Side-chain changes in a nanobody modelled against a PqqD family protein

The target, a PqqD family protein from an Elusimicrobiota bacterium (possibly one domain of it): MIYNQGMGYKPKKGLAHREIDGSVYIVDAAGSRLHRLNGTGSFIWKNLASGKTPGSIAAALRKEFEVSGEEASADTEDFIRELEKAGLVEEK

The starting nanobody: EVKLVESGGGLVQPGGSLRLSCAASGSISYFFKMGWYRQTPGKQRDLVADISRSLMTSYGDSVKGRFTISRDNTKNTVYLQMNSLKPEDTAVYYCYGVDDDDNEYWGQGTQVTVSS

Structure prediction before any mutation:
Amino acid sequence: MIYNQGMGYKPKKGLAHREIDGSVYIVDAAGSRLHRLNGTGSFIWKNLASGKTPGSIAAALRKEFEVSGEEASADTEDFIRELEKAGLVEEK
Amino acid sequence: EVKLVESGGGLVQPGGSLRLSCAASGSISYFFKMGWYRQTPGKQRDLVADISRSLMTSYGDSVKGRFTISRDNTKNTVYLQMNSLKPEDTAVYYCYGVDDDDNEYWGQGTQVTVSS
């Protein structure tokens, strides 16, 4: 089960990240890259960084952005997959 | 198979600006990620910038703060706005896309030359 909402992901150890004007920026020194997240992505990232599960994040996304439960779950799962492919998160 | 076509390259003076476009022959939602690499003779292609389906943008260290990547789903086009251009930015710029199966798609490249 690739997108288990009860299992977690966390930011990869050693990444520097900060929020500037509502956008999260992630410095990926190993890849010599700077990543910039939009508002939705920044919300998801901050919740991952605080230890929340994908299911909890999707529930919070529904309230914060007034989207459907299905849309919130899909957006959360898709974004976590993007973060994993970019090497920015790891499984707990 | 989806094709990628670059445009907007050319000759510009240092400090100038160019806007590159990459038009896809199908929906750009097909790609998990789209963006730009550049290559100078004798070197490997280097990441310039990319943008994901979820609008996460990534920039190589040498261009951050000067280049901006964006997408327009209605035109199936990804743009690279290049400001404050330097001679070191001279290269062939390749549009690329990556689908959900990690297949890579590349354009044929457009020359950008920054020279006084």

The site comprised a target strand, from Ser32 to Leu37, the following loop residue Asn38, and a helix bearing Asp78, Phe79, Glu82 and Lys85. The binder's CDR2 and nearby framework lay along the strand, while its CDR1, CDR2 and CDR3 all reached the helix. Residues are numbered sequentially along each chain, without an antibody numbering scheme. Nothing was measured at the bench: all structures and all effects on binding were computed.

The first step was S58Y, in CDR2, where the binder's serine lay against target His35 and hydrogen-bonded to it. When this change was applied, predicted binding fell far below that of the starting design. The variant had no reliable placement on the target. A tyrosine ring was probably too large for a position so close to the strand, and the change was dropped.

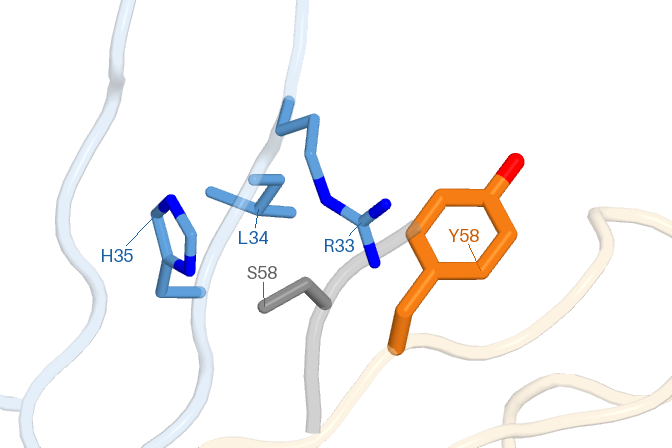
S58Y beside target Arg33, Leu34 and His35, with the old side chain in gray, the new one in orange and target residues in blue. In every panel, a dashed line is a polar contact in that particular model; the text follows the consensus of the predictions, so the two can differ.

The D50A change removed a CDR2 carboxylate that only grazed target Arg33. The binder bearing it was predicted to engage the target less tightly than the starting design, and its position became uncertain. The aspartate may have offset the neighbouring positive charges of target Arg33 and the binder's own Lys33, so it was retained.

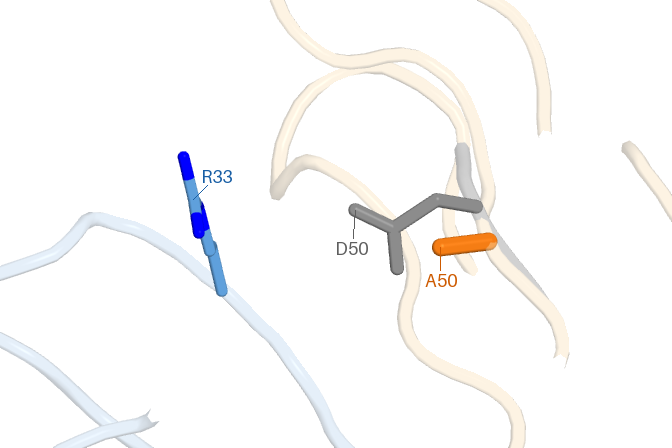
D50A with target Arg33.

Next came R53K, at a CDR2 arginine in marginal contact with target Glu82. In this variant, predicted recognition of the target was intact. Lysine touched Glu82 just as lightly, and one long, positive side chain apparently served as well as the other. With nothing gained, arginine stayed.

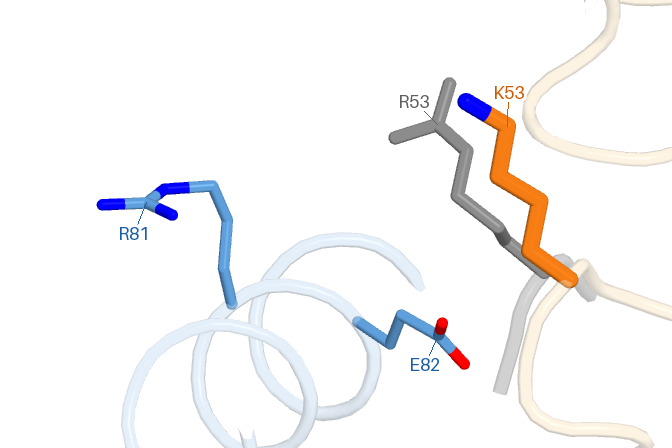
R53K near target Arg81 and Glu82.

In CDR1, F32A removed a ring that rested on Glu82 and Lys85 of the target helix. The variant was computed to be a binder comparable to the starting design. Alanine kept no lasting contact with the target, which suggested that the ring's packing contributed little. The change was not adopted.

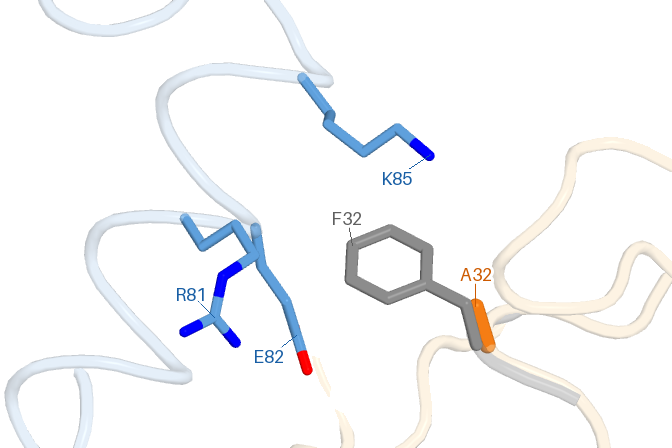
F32A facing target Arg81, Glu82 and Lys85.

The S58T change added a methyl group to the binder serine that hydrogen-bonded to target His35. The prediction was a gain in binding. Threonine preserved the bond and the packing on His35 and also reached target Arg33. Elsewhere, the binder's Asp100 acquired a salt bridge and a backbone hydrogen bond with target Arg81. A small branched side chain, well suited to a strand, probably filled spare room that could not hold tyrosine. This variant became the best design so far and the basis for the next step.

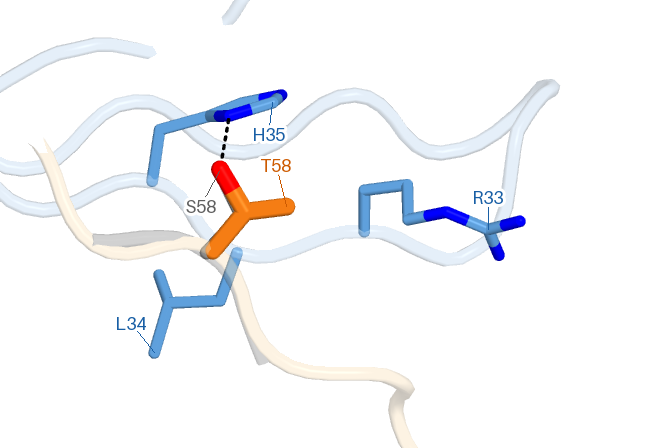
S58T beside target Arg33, Leu34 and His35.

S54Q lengthened a CDR2 serine that, in this design, hydrogen-bonded to target Glu82, lay against Phe79 and made backbone hydrogen bonds with Asn38 and Glu82. Predicted binding went down. Glutamine leaned on Asp78 and Glu82 and kept the backbone bond to Glu82, but the other contacts disappeared, as did the backbone bond between binder Asp100 and target Arg81. The longer chain seemed unable to sit where the compact hydroxyl had, and serine was kept.

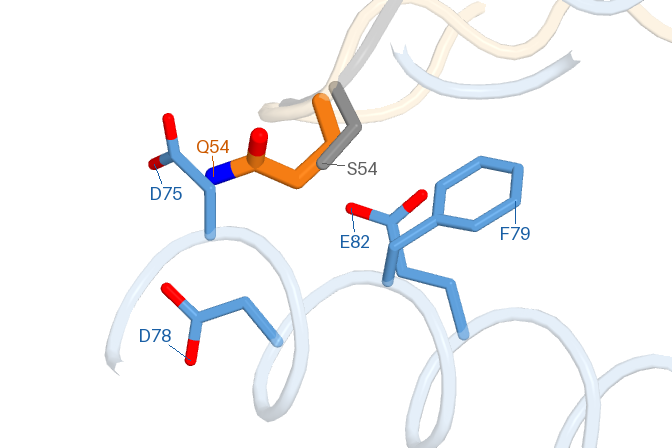
S54Q among target Asp75, Asp78, Phe79 and Glu82.

R53A cut back the binder arginine that brushed target Glu82. With this change applied, modelled binding was weaker than in the best design so far. Alanine still brushed Glu82, while binder Asp100 lost its backbone bond to target Arg81. Since lysine had been tolerated, a positive charge near the helix's acidic residues may have helped without forming a close pair. Arg53 remained.

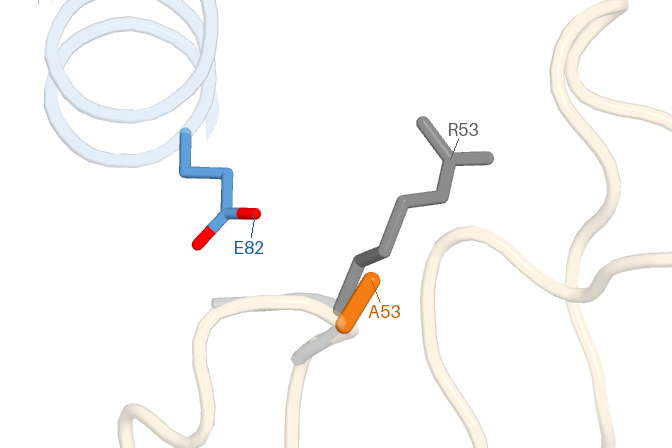
R53A with target Glu82.

S52A removed the CDR2 hydroxyl by which Ser52 hydrogen-bonded to target Glu82. The resulting binder was expected to hold the target less tightly than the best design so far, and was set aside. Alanine merely rested against Glu82. Binder Phe32 now touched target Arg81, and binder Arg53 formed a salt bridge with Asp78 but also approached the like charge of Arg81. These rearrangements apparently did not repay the lost hydrogen bond.

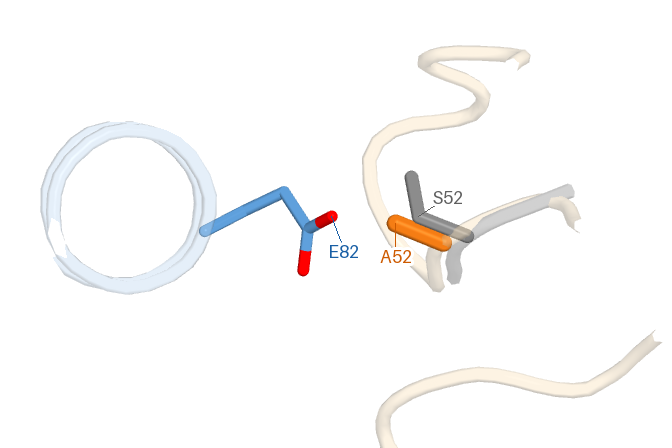
S52A with target Glu82.

S54N put a shorter amide than glutamine in place of the binder serine that met target Asn38, Phe79 and Glu82. Predicted recognition was poorer than for the best design so far. Asparagine hydrogen-bonded to Asp78 and Glu82 and packed against the latter, but lacked the serine's backbone bonds and its contact with Phe79. Binder Asp100 also parted from target Arg81. Both amides were thus rejected, suggesting that small size mattered here as well as polarity.

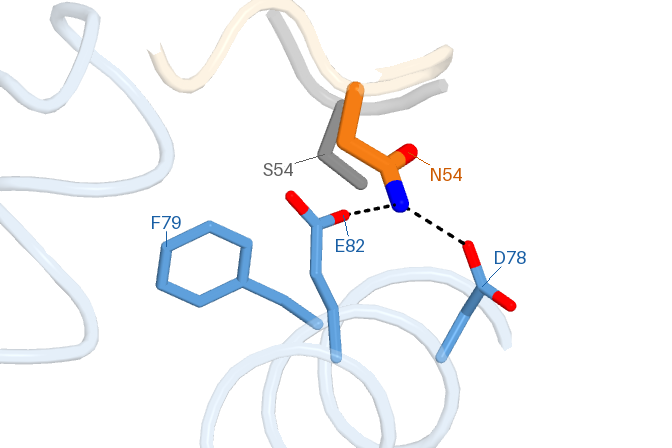
S54N among target Asp78, Phe79 and Glu82.

In CDR3, D102N neutralized an aspartate that formed a salt bridge with target Lys85. This variant was modelled as roughly equal in strength to the best design so far, and did not replace it. Asparagine scarcely reached Lys85, and binder Asp100 gave up target Arg81 for a backbone hydrogen bond to Lys85. The salt bridge was apparently dispensable, perhaps because the acidic loop could settle in more than one way.

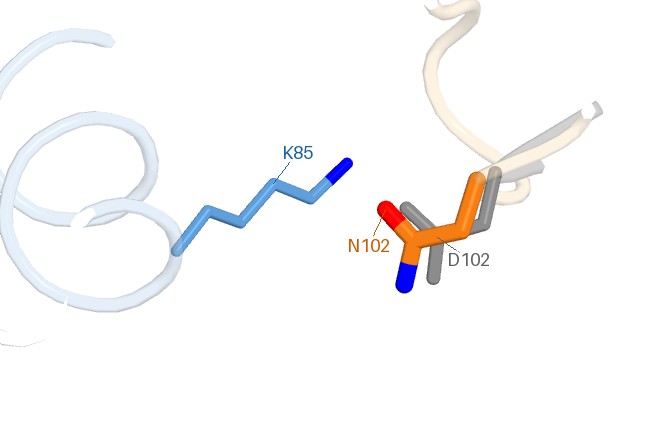
D102N with target Lys85.

D100R reversed the charge of the CDR3 residue that held target Arg81 through a salt bridge and a backbone hydrogen bond. The computed result was a large loss of binding, with no dependable arrangement of the complex. Arginine would have faced the positive Arg81, with Lys85 nearby, making repulsion a likely cause. Aspartate was retained.

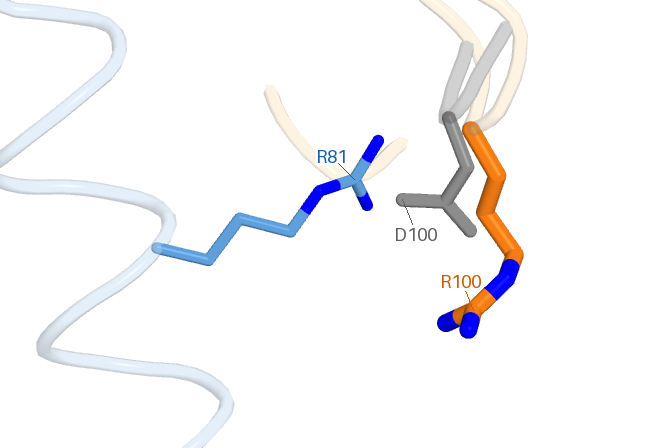
D100R near target Arg81, with the variant laid onto the earlier design's pose.

M56S replaced a CDR2 methionine that packed against target Leu37. Here predicted binding was down sharply, and the binder could no longer be placed with confidence. Methionine probably filled a hydrophobic recess between the target's strand and helix, which a short, polar serine would leave empty. The change was discarded.

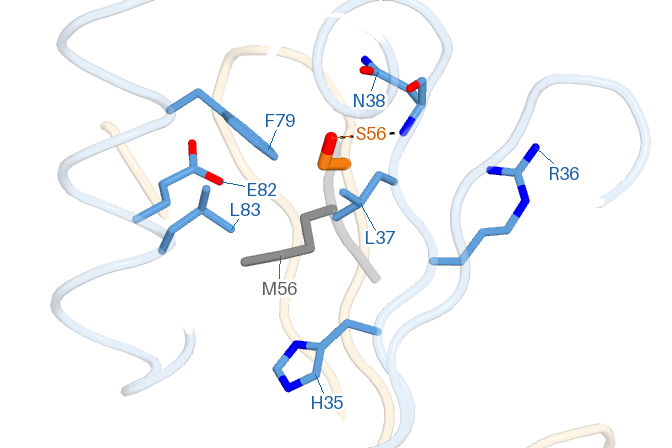
M56S amid target His35, Arg36, Leu37, Asn38, Phe79, Glu82 and Leu83.

L55Y enlarged the adjacent binder leucine, which only skimmed target Arg36 and Asn38. When it was applied, predicted binding stayed level with the best design so far. Tyrosine settled against Asn38, but this position seemed to lie at the rim, where extra bulk neither helped nor hindered. Leucine stayed.

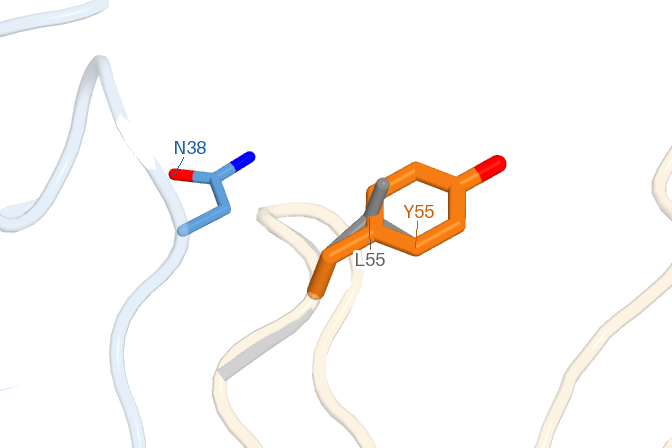
L55Y with target Asn38.

S52T added a methyl group beside the binder hydroxyl that bonded to target Glu82. The binder bearing it was predicted to engage the target more tightly than the best design so far. Threonine kept the hydrogen bond and also packed against Glu82, probably combining what serine and alanine had each offered alone. Binder Asp100 lost both links to target Arg81, so that pairing was evidently not required. S52T/S58T was carried forward as the best design so far.

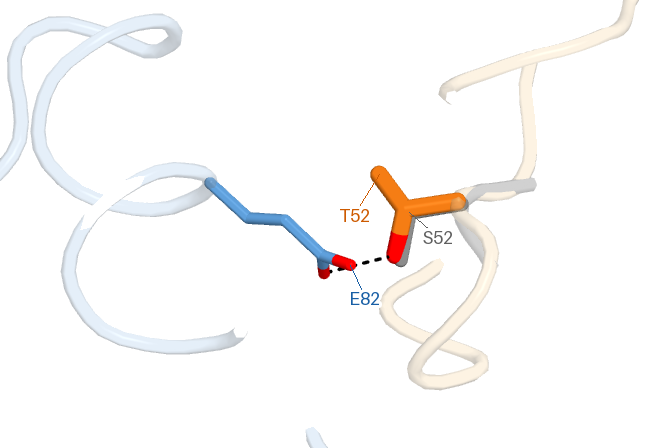
S52T with target Glu82.

R53I placed a branched hydrocarbon where the binder's arginine lightly touched target Glu82. Modelled recognition was poorer than with S52T/S58T, and the change was dropped. Isoleucine made the same faint contact, so the contacts did not explain the loss. Together with lysine and alanine, however, it pointed to a preference for a long, positively charged side chain.

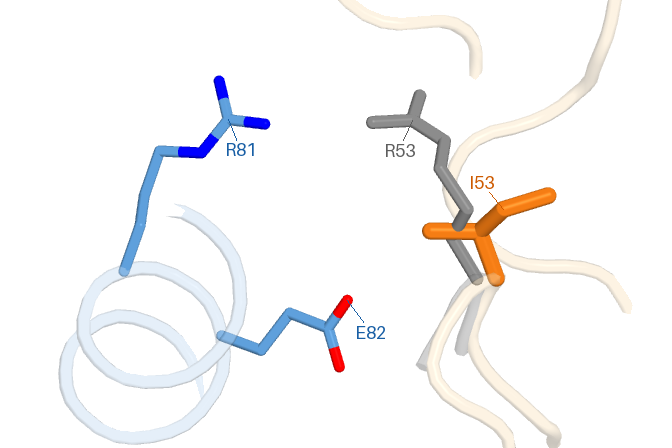
R53I near target Arg81 and Glu82.

F32P exchanged the CDR1 phenylalanine lying on target Glu82 and Lys85 for proline. The variant was predicted to be comparable to the best design so far and was not taken up. Like alanine, proline made no persistent contact with the target, reinforcing the inference that the aromatic ring was optional.

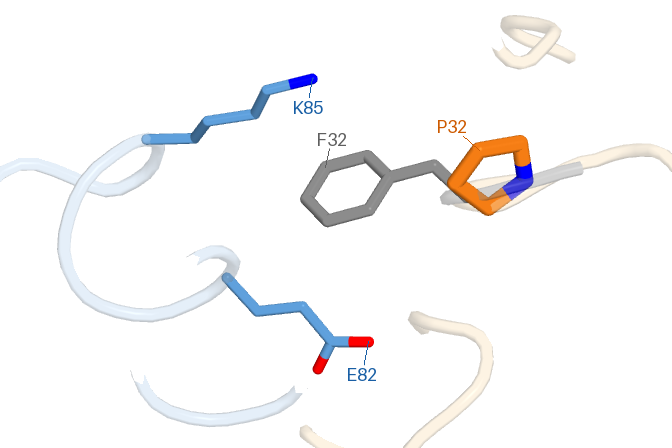
F32P facing target Glu82 and Lys85.

T57P introduced proline in CDR2, where the backbone of binder Thr57 hydrogen-bonded to the backbone of target Arg36. The prediction was a severe loss of binding, and no trustworthy pose emerged. Proline has no amide hydrogen to donate and restricts the backbone, so it probably broke the pairing between the strands. It was rejected.

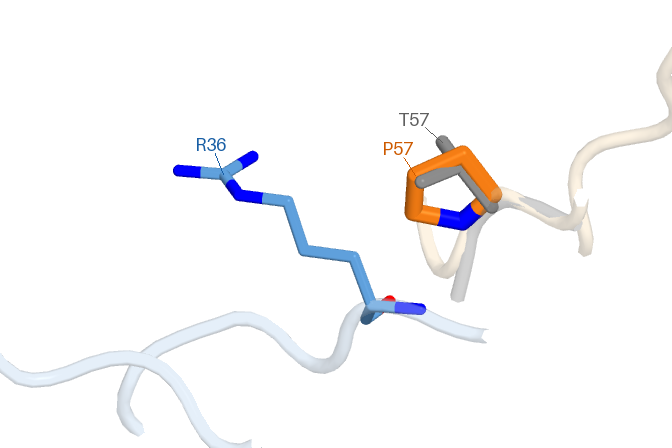
T57P near target Arg36, with the variant laid onto the earlier design's pose.

T57D put a short acidic side chain on the same binder position, where threonine met target Arg36 only through the backbone. Predicted binding was flat relative to the best design so far. Aspartate preserved the backbone bond and added packing and a salt bridge with Arg36. The benefit may have been offset by aspartate's poor suitability for strands, and threonine remained.

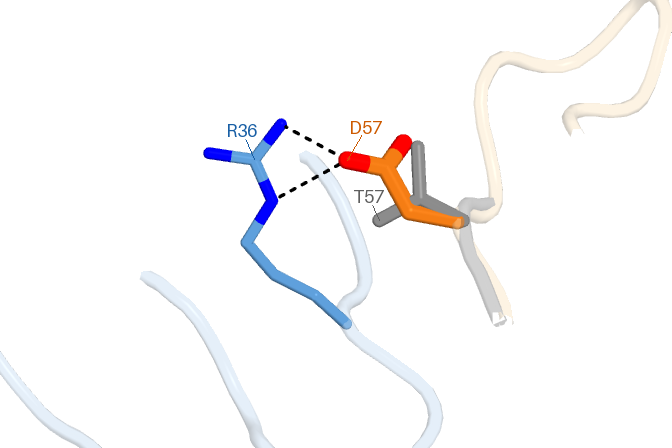
T57D with target Arg36.

T57E replaced that threonine, backbone-bonded to target Arg36, with the longer acid. With this change applied, predicted binding rose above that of the best design so far. Glutamate kept the backbone bond, lay against Arg36 and formed a salt bridge with it. Aspartate had done the same, so the kinds of contact did not explain the difference. The extra methylene may have allowed a less strained ion pair, and glutamate is generally better accommodated in strands. The change was kept.

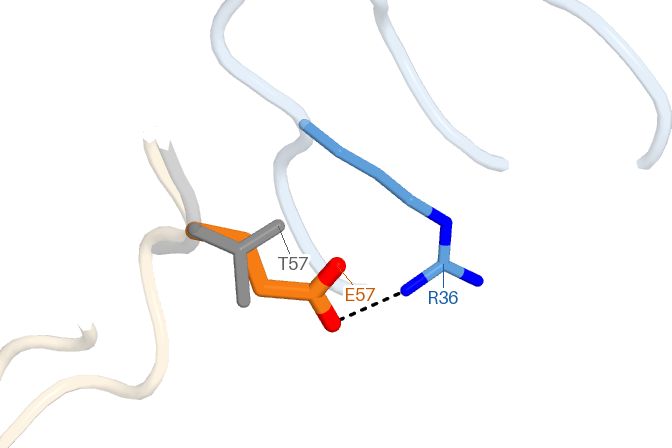
T57E with target Arg36.

The best design overall was S52T/T57E/S58T, which had a confidently modelled interface and was predicted to bind far better than the starting nanobody.

Its sequence was: EVKLVESGGGLVQPGGSLRLSCAASGSISYFFKMGWYRQTPGKQRDLVADITRSLMETYGDSVKGRFTISRDNTKNTVYLQMNSLKPEDTAVYYCYGVDDDDNEYWGQGTQVTVSS

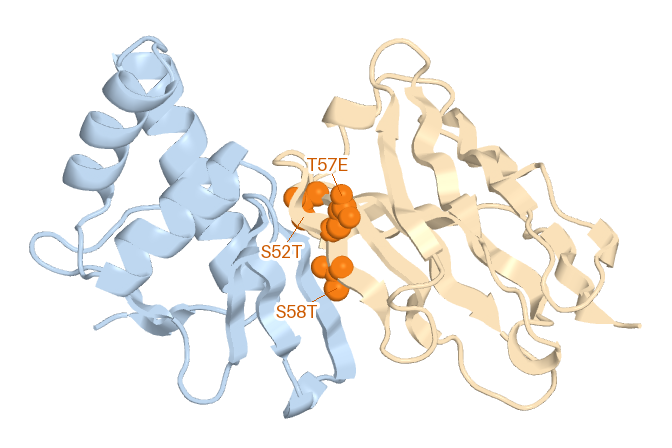
The final complex, with the target in pale blue, the binder in pale orange and the side chains that differ from the start as orange spheres.

Against this target, the predictions favored a binder whose CDR2 paired with the exposed strand while holding Glu82 on the helix. Backbone bonds joined binder residues 57, 59 and 61 to target Arg36, Leu34 and Ser32. Along that stretch, binder position 57 did best with glutamate facing Arg36, and position 58 with threonine against His35 and Arg33. Position 56 favored the long, hydrophobic methionine, which in the final model touched target Leu37, Phe79 and Glu82. Small hydroxyl side chains suited Glu82, with threonine at binder position 52 and serine at 54.

The predictions also favored keeping aspartate at binder positions 50 and 100 and a positive charge at 53, although none made a firm contact in the final model. Positions 32, 55 and 102 tolerated the replacements tried. The most costly changes in the models were proline at 57, a bulky ring at 58, a small polar residue at 56 and a positive charge at 100. Amides at 54, alanine at 50 or 52, and uncharged residues at 53 were also disfavored.